# Nanobody replacements at a strand and helix of ribosomal protein uS11

This site on the bacterial small ribosomal subunit protein uS11 poses a mixed chemical problem. Hydrophobic side chains lie among acidic and basic ones, beside a strand whose backbone offers hydrogen bonds, so a binder must cover nonpolar surface while accommodating polar groups. All structures here are modelled, and each stated effect on binding comes from a computed interface score rather than a measurement.

Target sequence: MARPQRTRRDRRTARKEKKNVPTGQVHIHASFNNTIVTITDLQGNTLCWASSGSAGFKGSRKSTPFAGQLAAQSAAQTARADFNMREVDVFVKGPGPGRESSVRSVQAAGLIVRSITDITPLPHNGCRPPKKRRV

Starting nanobody: QVQLQESGGGSVQAGGSLRLSCVASGSILSFNRMDWYRQAPGKQRELVAGIWRIGVTNYGDFVKGRFTISRDNAKNTVYLQMDSLKPEDTAVYYCAAGRNPRIGGPMDYWGHGTQVTVSS

In silico complex, binder last:
């Protein structure tokens, strides 16, 4: 056990310097074609992220809910591994079909979800043309 | 201004079931979370179950799969199905609604409670 911890032939610690961010935020943007999952500290500084594109989907399945679920899993696993993250507040934006499933993937990756806030803008007749909603 | 009204409480023997209802005077979709809490005499109030607006649910550790929270948005109603009841479940059960709470944190509106009594 070297006095300076780096001299103990710690080739495994050289693989990553760990920042300790035990509580952070998960921001899920679930559009129709893409899911982007961004993990931040409590001040909003980005720590890691993944998207359905960055999860390796190409030409076959990048617009599926499963691609979004894998993005959420990937980002959450990185947050746990690299930042020792344990708890998160989750913010969900967008109407995409994988909204609930992406949050479940964050939970399944082992992050404790303290809160879930849906920040999706709601359509209003006065705020936008009624394109596909006629009422 | 939002009012929550619980119903469905009562007396039942151990092993029995009850279904609690909580009717809101306005749309429950205006809240990100609806909870059921319980409080037995001389004990701290504790979270039984909660449901987020997006459908994700959470349960207190003591529930162990015996209770189920659900909701009907059209009726502005949240339910707690309570199965395999034990005497330890005897308490006043409260419905609560929160705009953006954390789990177990302060809630914005509370019902008046409904008594559940489980006898040996």

Numbering is sequential along each chain and follows no antibody scheme. The target presents a helix (Arg99, Glu100, Val103, Arg104, Gln107), a loop (Val113, Arg114) and strand residues (Asp89, Val92, Ser115, Ile116, Thr117).

In the starting design, the initial lead, the binder's CDR2 residues Trp52, Ile54 and Val56 gather around target Ile116, and binder Arg53 hydrogen-bonds to the backbone of target Asp118. In CDR3, Arg102 forms a salt bridge with target Asp89, and Ile103 pairs backbone to backbone with target Arg114.

## 1. Binder positions 52 and 102

Methionine in place of Trp52, with alanine in place of Arg102, is far inferior by the score and yields no reliable pose. The tryptophan covers target Ser115 and Ile116, while the arginine pairs with target Asp89. Losing either the broad ring or the charge could be responsible.

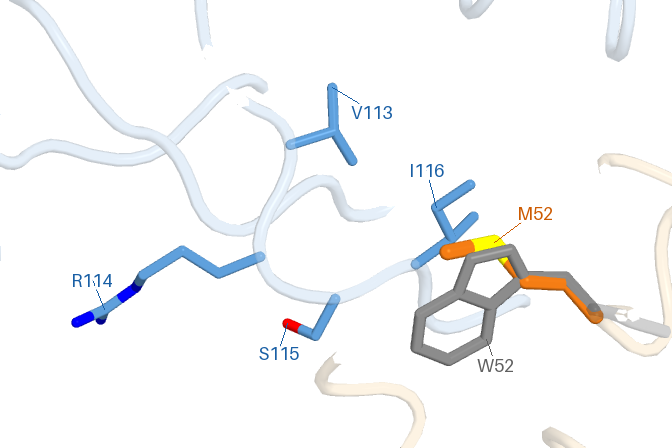
Methionine in place of Trp52, overlaid on the earlier pose near target Ser115 and Ile116, with the old side chain gray, the new one orange and target residues blue. Throughout, dashed lines are the polar contacts of just the one model drawn; the text counts only contacts that most of the models share.

## 2. Binder position 101

Leucine in place of Pro101 is superior by the score and becomes the current lead. The proline only grazes target Ser115, whereas leucine rests against target Thr117, so its longer reach plausibly helps in this setting. Binder Trp52 also gains contact with target Val113, and the backbone of binder Thr57 bonds to target Gln107.

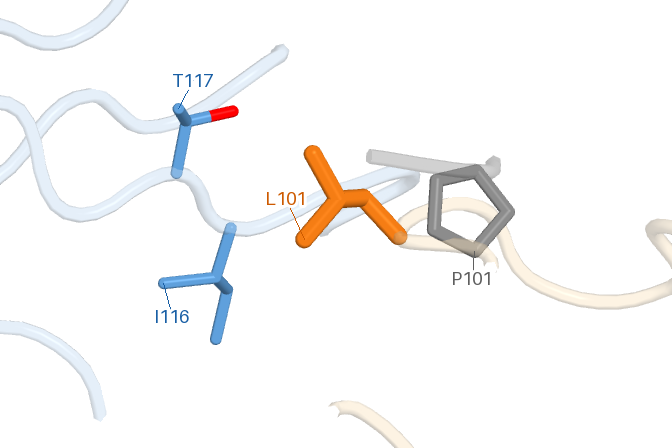
Leucine in place of Pro101, with target Ile116 and Thr117.

## 3. Binder positions 55 and 57

With leucine in place of Gly55 and glycine in place of Thr57, the design is inferior by the score. These CDR2 positions keep their backbone hydrogen bonds to target Arg104 and Gln107, respectively, and binder Asn32 gains one to the backbone of target Ile116. The contacts do not explain the decline.

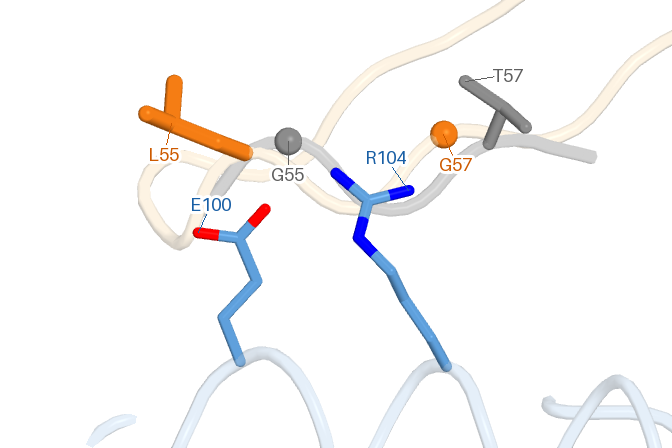
Leucine in place of Gly55 and glycine in place of Thr57, with target Glu100 and Arg104.

## 4. Binder positions 55 and 101

Threonine in place of Gly55 and tyrosine in place of Leu101 make a far inferior design by the score. The pose shifts: position 55 trades target Arg104 for Glu100, and position 101 trades packing on target Thr117 for a backbone bond with Ile116.

Binder Trp52 leaves target Val113 and Ser115, binder Ile54 leaves target Ile116, and binder Arg53 approaches the similarly charged target Arg99. The new hydrogen bonds apparently cannot compensate.

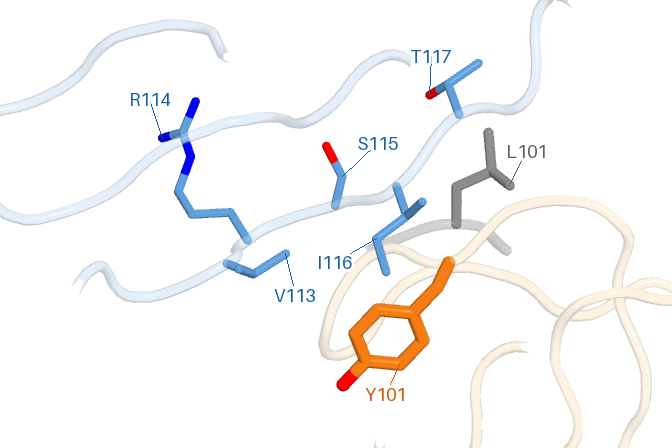
Tyrosine in place of Leu101, with target Val113 through Thr117.

## 5. Binder positions 54 and 56

The score rates leucine in place of Ile54, with histidine in place of Val56, as far inferior, and no dependable pose emerges. In the current lead both residues contact target Ile116, and the valine also meets target Val103. Altered branching or a polar ring may fit this hydrophobic patch poorly.

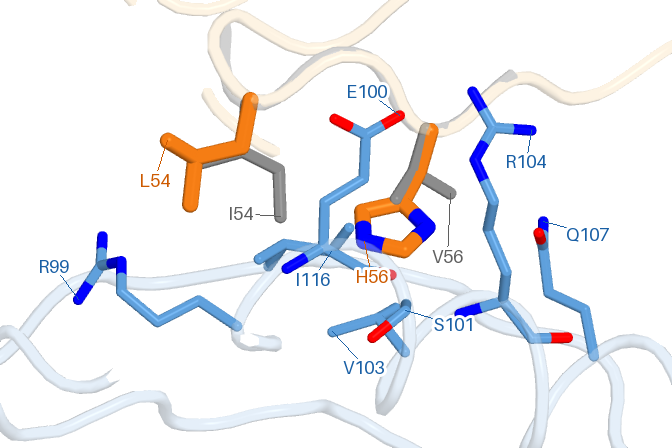
Leucine in place of Ile54 and histidine in place of Val56, overlaid on the earlier pose near target Val103 and Ile116.

## 6. Binder positions 54 and 103

Histidine in place of Ile54, with methionine in place of Ile103, is far inferior by the score. Placement becomes uncertain, leaving neither the packing of position 54 on target Ile116 nor the backbone bond of position 103 to target Arg114 assured. Methionine could in principle keep that bond, so histidine is a plausible but unproven cause.

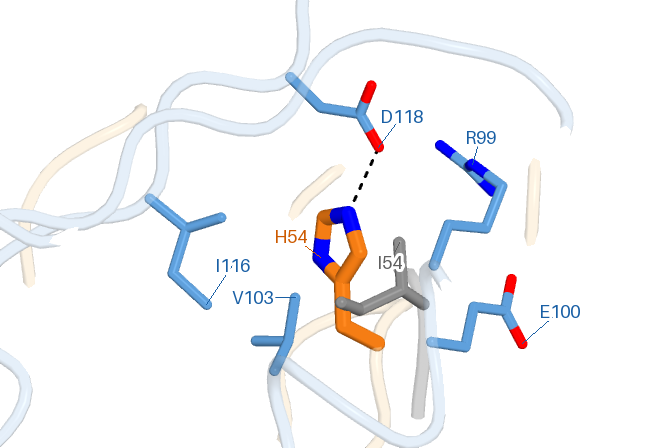
Histidine in place of Ile54, with target Arg99, Glu100, Val103 and Ile116.

## 7. Binder positions 55 and 56

Arginine in place of Gly55 and glycine in place of Val56 give a design that is far inferior by the score and has no settled pose. The first adds positive charge where the binder's backbone bonds to target Arg104. The second removes the side chain covering target Val103 and Ile116, and either change could be costly.

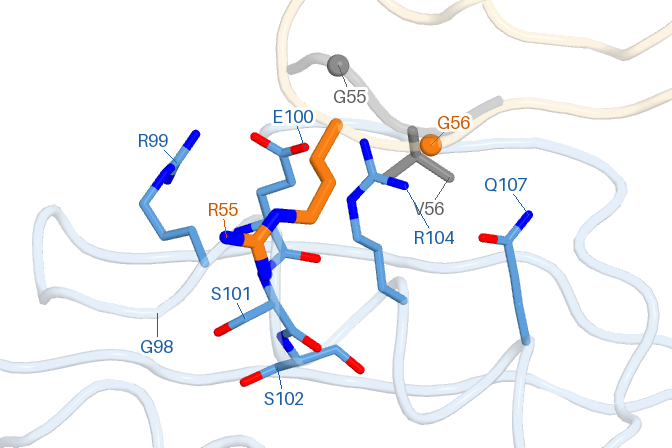
Arginine in place of Gly55 and glycine in place of Val56, overlaid on the earlier pose near target Glu100, Arg104 and Gln107.

## 8. Binder positions 54 and 102

By the score, phenylalanine in place of Ile54 with histidine in place of Arg102 is far inferior, and the complex cannot be modelled with confidence. Phenylalanine stays hydrophobic but may be too bulky beside target Ile116. Histidine, shorter and mostly neutral, is unlikely to reproduce the salt bridge to target Asp89.

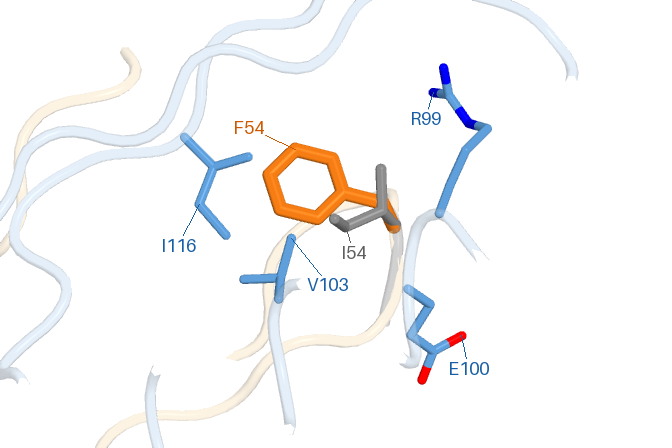
Phenylalanine in place of Ile54, overlaid on the earlier pose near target Val103 and Ile116.

## 9. Binder positions 55 and 101

Tyrosine in place of Gly55, with alanine in place of Leu101, is far inferior by the score, with no trustworthy pose. A large ring arrives where glycine's backbone meets target Arg104, while the side chain that reaches target Thr117 is shortened. Their effects cannot be separated.

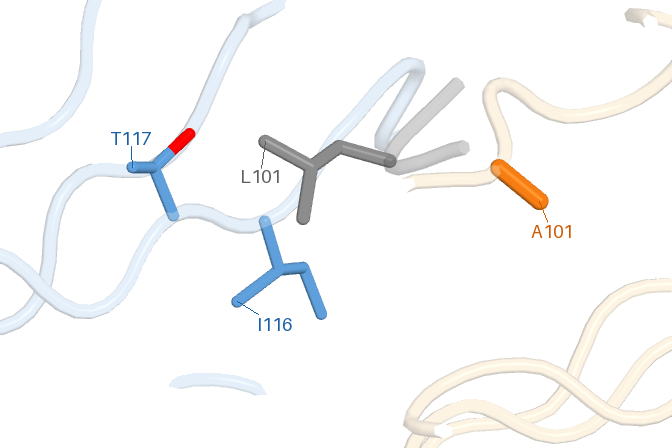
Alanine in place of Leu101, overlaid on the earlier pose near target Ile116 and Thr117.

## 10. Binder positions 55 and 102

A design with glutamate in place of Gly55 and glutamine in place of Arg102 is far inferior by the score and finds no clear pose. Glutamate might complement target Arg104, but it also brings an acid near target Glu100 and sacrifices glycine's flexibility. Neutral glutamine cannot form the salt bridge with target Asp89.

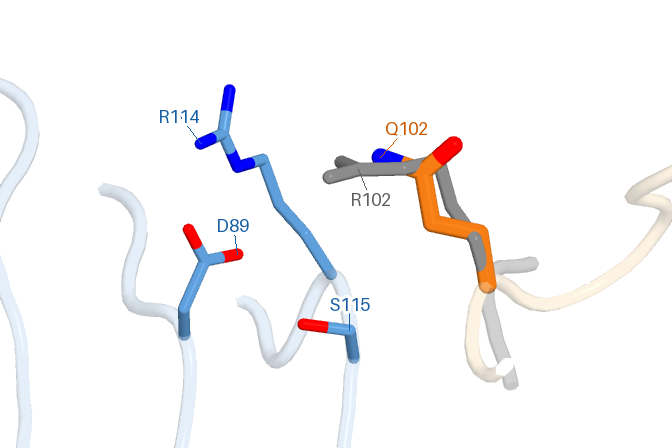
Glutamine in place of Arg102, with target Asp89, Arg114 and Ser115.

## 11. Binder positions 54 and 55

Proline in place of Ile54 and leucine in place of Gly55 are together far inferior by the score. No reliable pose retains their contacts with target Ile116 and Arg104. Design 3 keeps a pose with the same leucine, which suggests that proline, by constraining the loop and removing isoleucine's packing, adds to the damage.

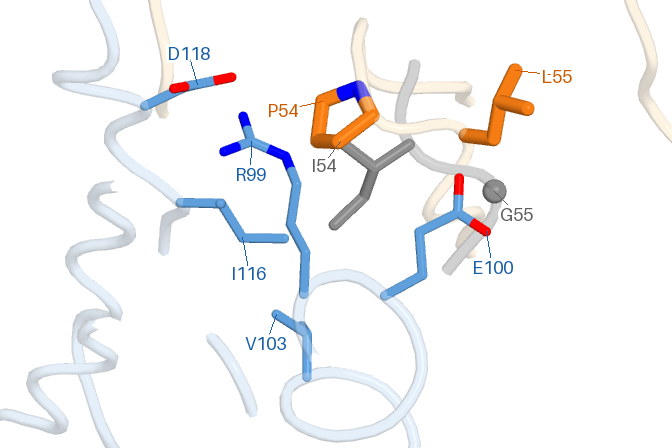
Proline in place of Ile54 and leucine in place of Gly55, with target Glu100, Val103 and Ile116.

## 12. Binder positions 57 and 100

Glutamine in place of Thr57, with alanine in place of Asn100, is superior by the score, and both pass into the current lead. Position 57 keeps its backbone bond to target Gln107, and the longer amide side chain adds a hydrogen bond to target Arg104. That bond is a likely contributor. Binder position 100, in CDR3, has no persistent target contact before or after, though an indirect effect is possible.

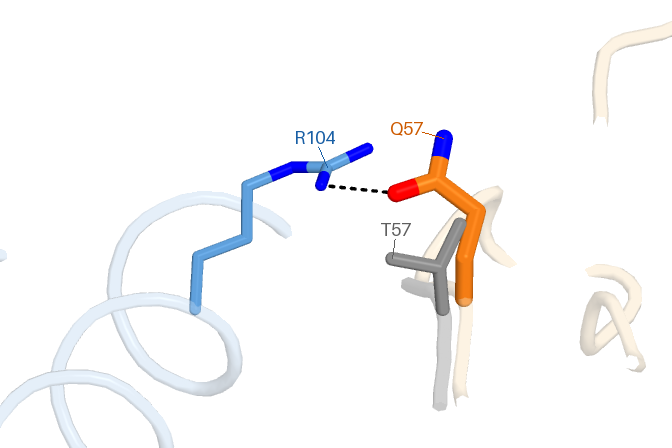
Glutamine in place of Thr57, with target Arg104.

## 13. Binder position 103

Tyrosine in place of Ile103 is by itself far inferior by the score. The backbone bond with target Arg114 survives, but packing against that residue disappears, as does the contact of binder Leu101 with target Thr117. The large ring seems to disturb how CDR3 lies along the strand.

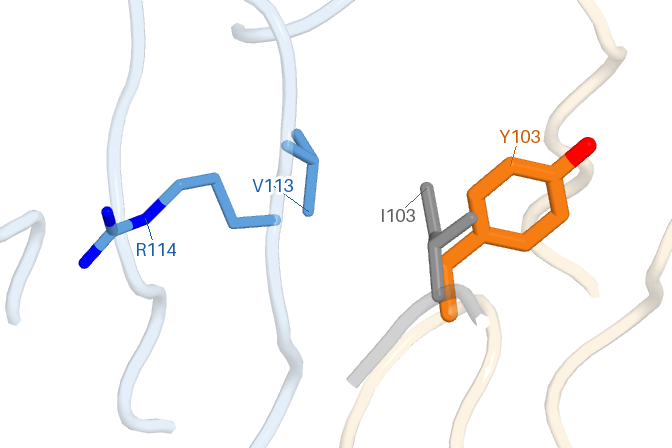
Tyrosine in place of Ile103, with target Val113 and Arg114.

## 14. Binder positions 54 and 102

With asparagine in place of Ile54 and threonine in place of Arg102, the design is far inferior by the score and its pose is uncertain. In the current lead, Ile54 nestles among target Val92, Arg99, Glu100 and Ile116, while Arg102 only brushes target Arg114 and Ser115. Putting a polar amide into the well-packed position is the likelier problem.

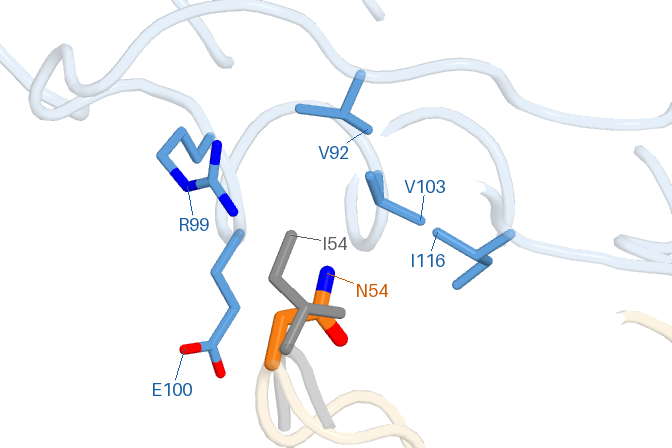
Asparagine in place of Ile54, overlaid on the earlier pose near target Val92, Arg99, Glu100 and Ile116.

## 15. Binder positions 101 and 102

Methionine in place of Leu101, with threonine in place of Arg102, is inferior by the score. Methionine still meets target Thr117 but lacks leucine's backbone bond with target Ile116, which may account for the decline. Threonine, like the arginine, skims target Arg114 and Ser115. Because a pose survives with this threonine, suspicion in design 14 falls further on asparagine.

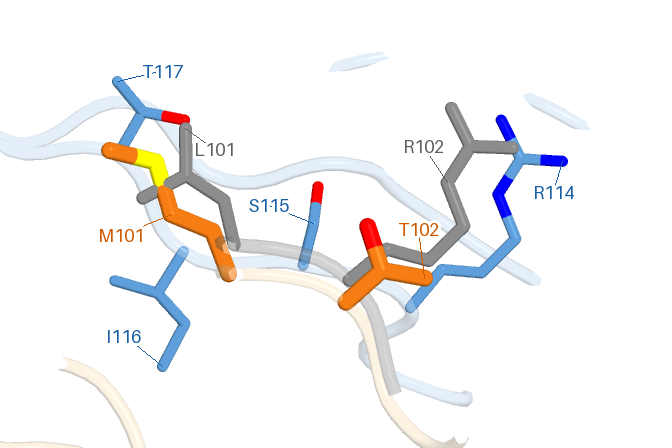
Methionine in place of Leu101 and threonine in place of Arg102, with target Arg114 through Thr117.

## 16. Binder positions 101 and 103

The score finds proline in place of Leu101, with alanine in place of Ile103, superior, and this design becomes the current lead. Packing on target Thr117 and Arg114 is lost, yet the backbone bonds to target Ile116 and Arg114 remain. Binder Asn32, in CDR1, gains a hydrogen bond to the backbone of target Ile116.

Compact side chains may let the binder settle better against the strand. Proline is the residue replaced in design 2, so its merit appears to depend on the surrounding sequence.

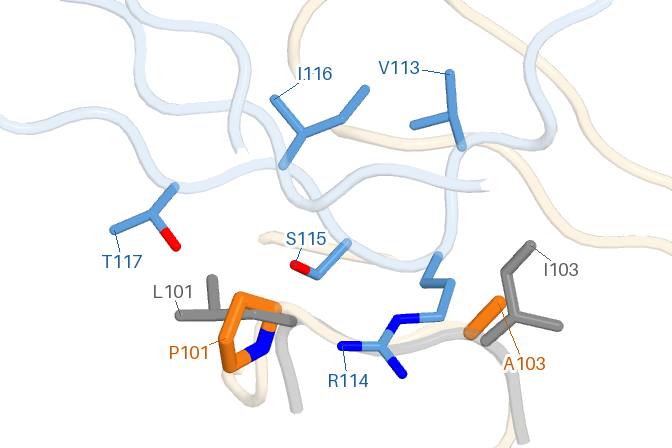
Proline in place of Leu101 and alanine in place of Ile103, with target Val113 through Thr117.

## 17. Binder positions 57 and 102

Histidine in place of Gln57, with phenylalanine in place of Arg102, is far inferior by the score. Histidine keeps the backbone bond to target Gln107 but loses the bond to target Arg104. Phenylalanine removes a positive charge near target Arg114 and, along with binder Pro101, contacts target Ser115, while binder Trp52 loses target Arg114. The lost interactions apparently outweigh the gains.

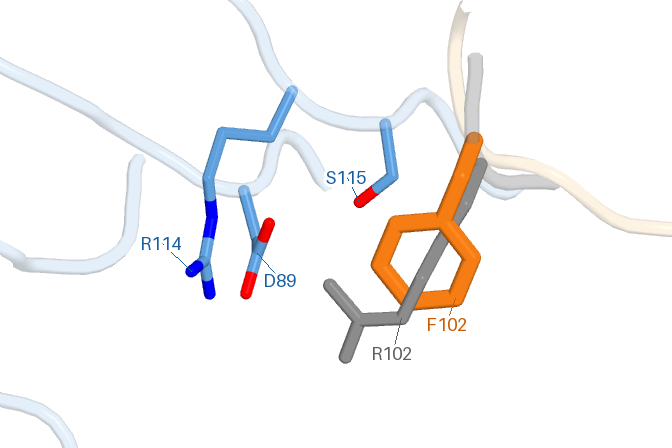
Phenylalanine in place of Arg102, with target Asp89, Arg114 and Ser115.

## 18. Binder positions 54 and 102

Asparagine in place of both Ile54 and Arg102 is far inferior by the score, leaving no credible pose. Removing the charge near target Arg114 brings no evident rescue. As in design 14, a polar group replaces the isoleucine seated among target Val92, Arg99, Glu100 and Ile116, probably weakening the hydrophobic core.

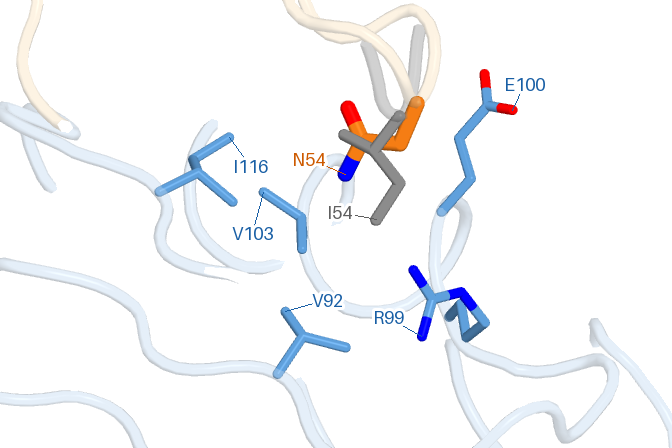
Asparagine in place of Ile54, overlaid on the earlier pose near target Val92, Arg99, Glu100 and Ile116.

## The final design and what the target favors

Design 16 is the best overall, far superior to the start by the score and with a confidently predicted interface. Its net replacements are glutamine in place of Thr57, alanine in place of Asn100 and alanine in place of Ile103.

Final nanobody: QVQLQESGGGSVQAGGSLRLSCVASGSILSFNRMDWYRQAPGKQRELVAGIWRIGVQNYGDFVKGRFTISRDNAKNTVYLQMDSLKPEDTAVYYCAAGRAPRAGGPMDYWGHGTQVTVSS

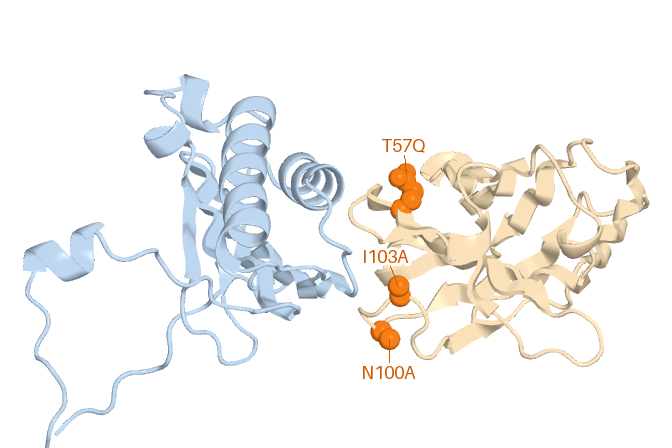
The final complex, with the target pale blue, the binder pale orange and side chains that differ from the start as orange spheres.

The predictions favor a hydrophobic CDR2 cluster around target Ile116: a broad aromatic at binder position 52, isoleucine at 54 and valine at 56. They also favor glycine at 55 and glutamine at 57, which hydrogen-bond to the target helix at Arg104 and Gln107.

In CDR3, they favor backbone pairing with target Ile116 and Arg114, best achieved here by Pro101 with Ala103 and supported by Asn32 from CDR1. Binder Arg102 seems worth keeping, since every design lacking it is inferior, although it ends near the like charge of target Arg114 without its original salt bridge.

The predictions disfavor polar, aromatic or proline residues at binder position 54, added side chains at 55 and tyrosine at 103. Only the last is tested alone, so the other cautions rest on paired replacements.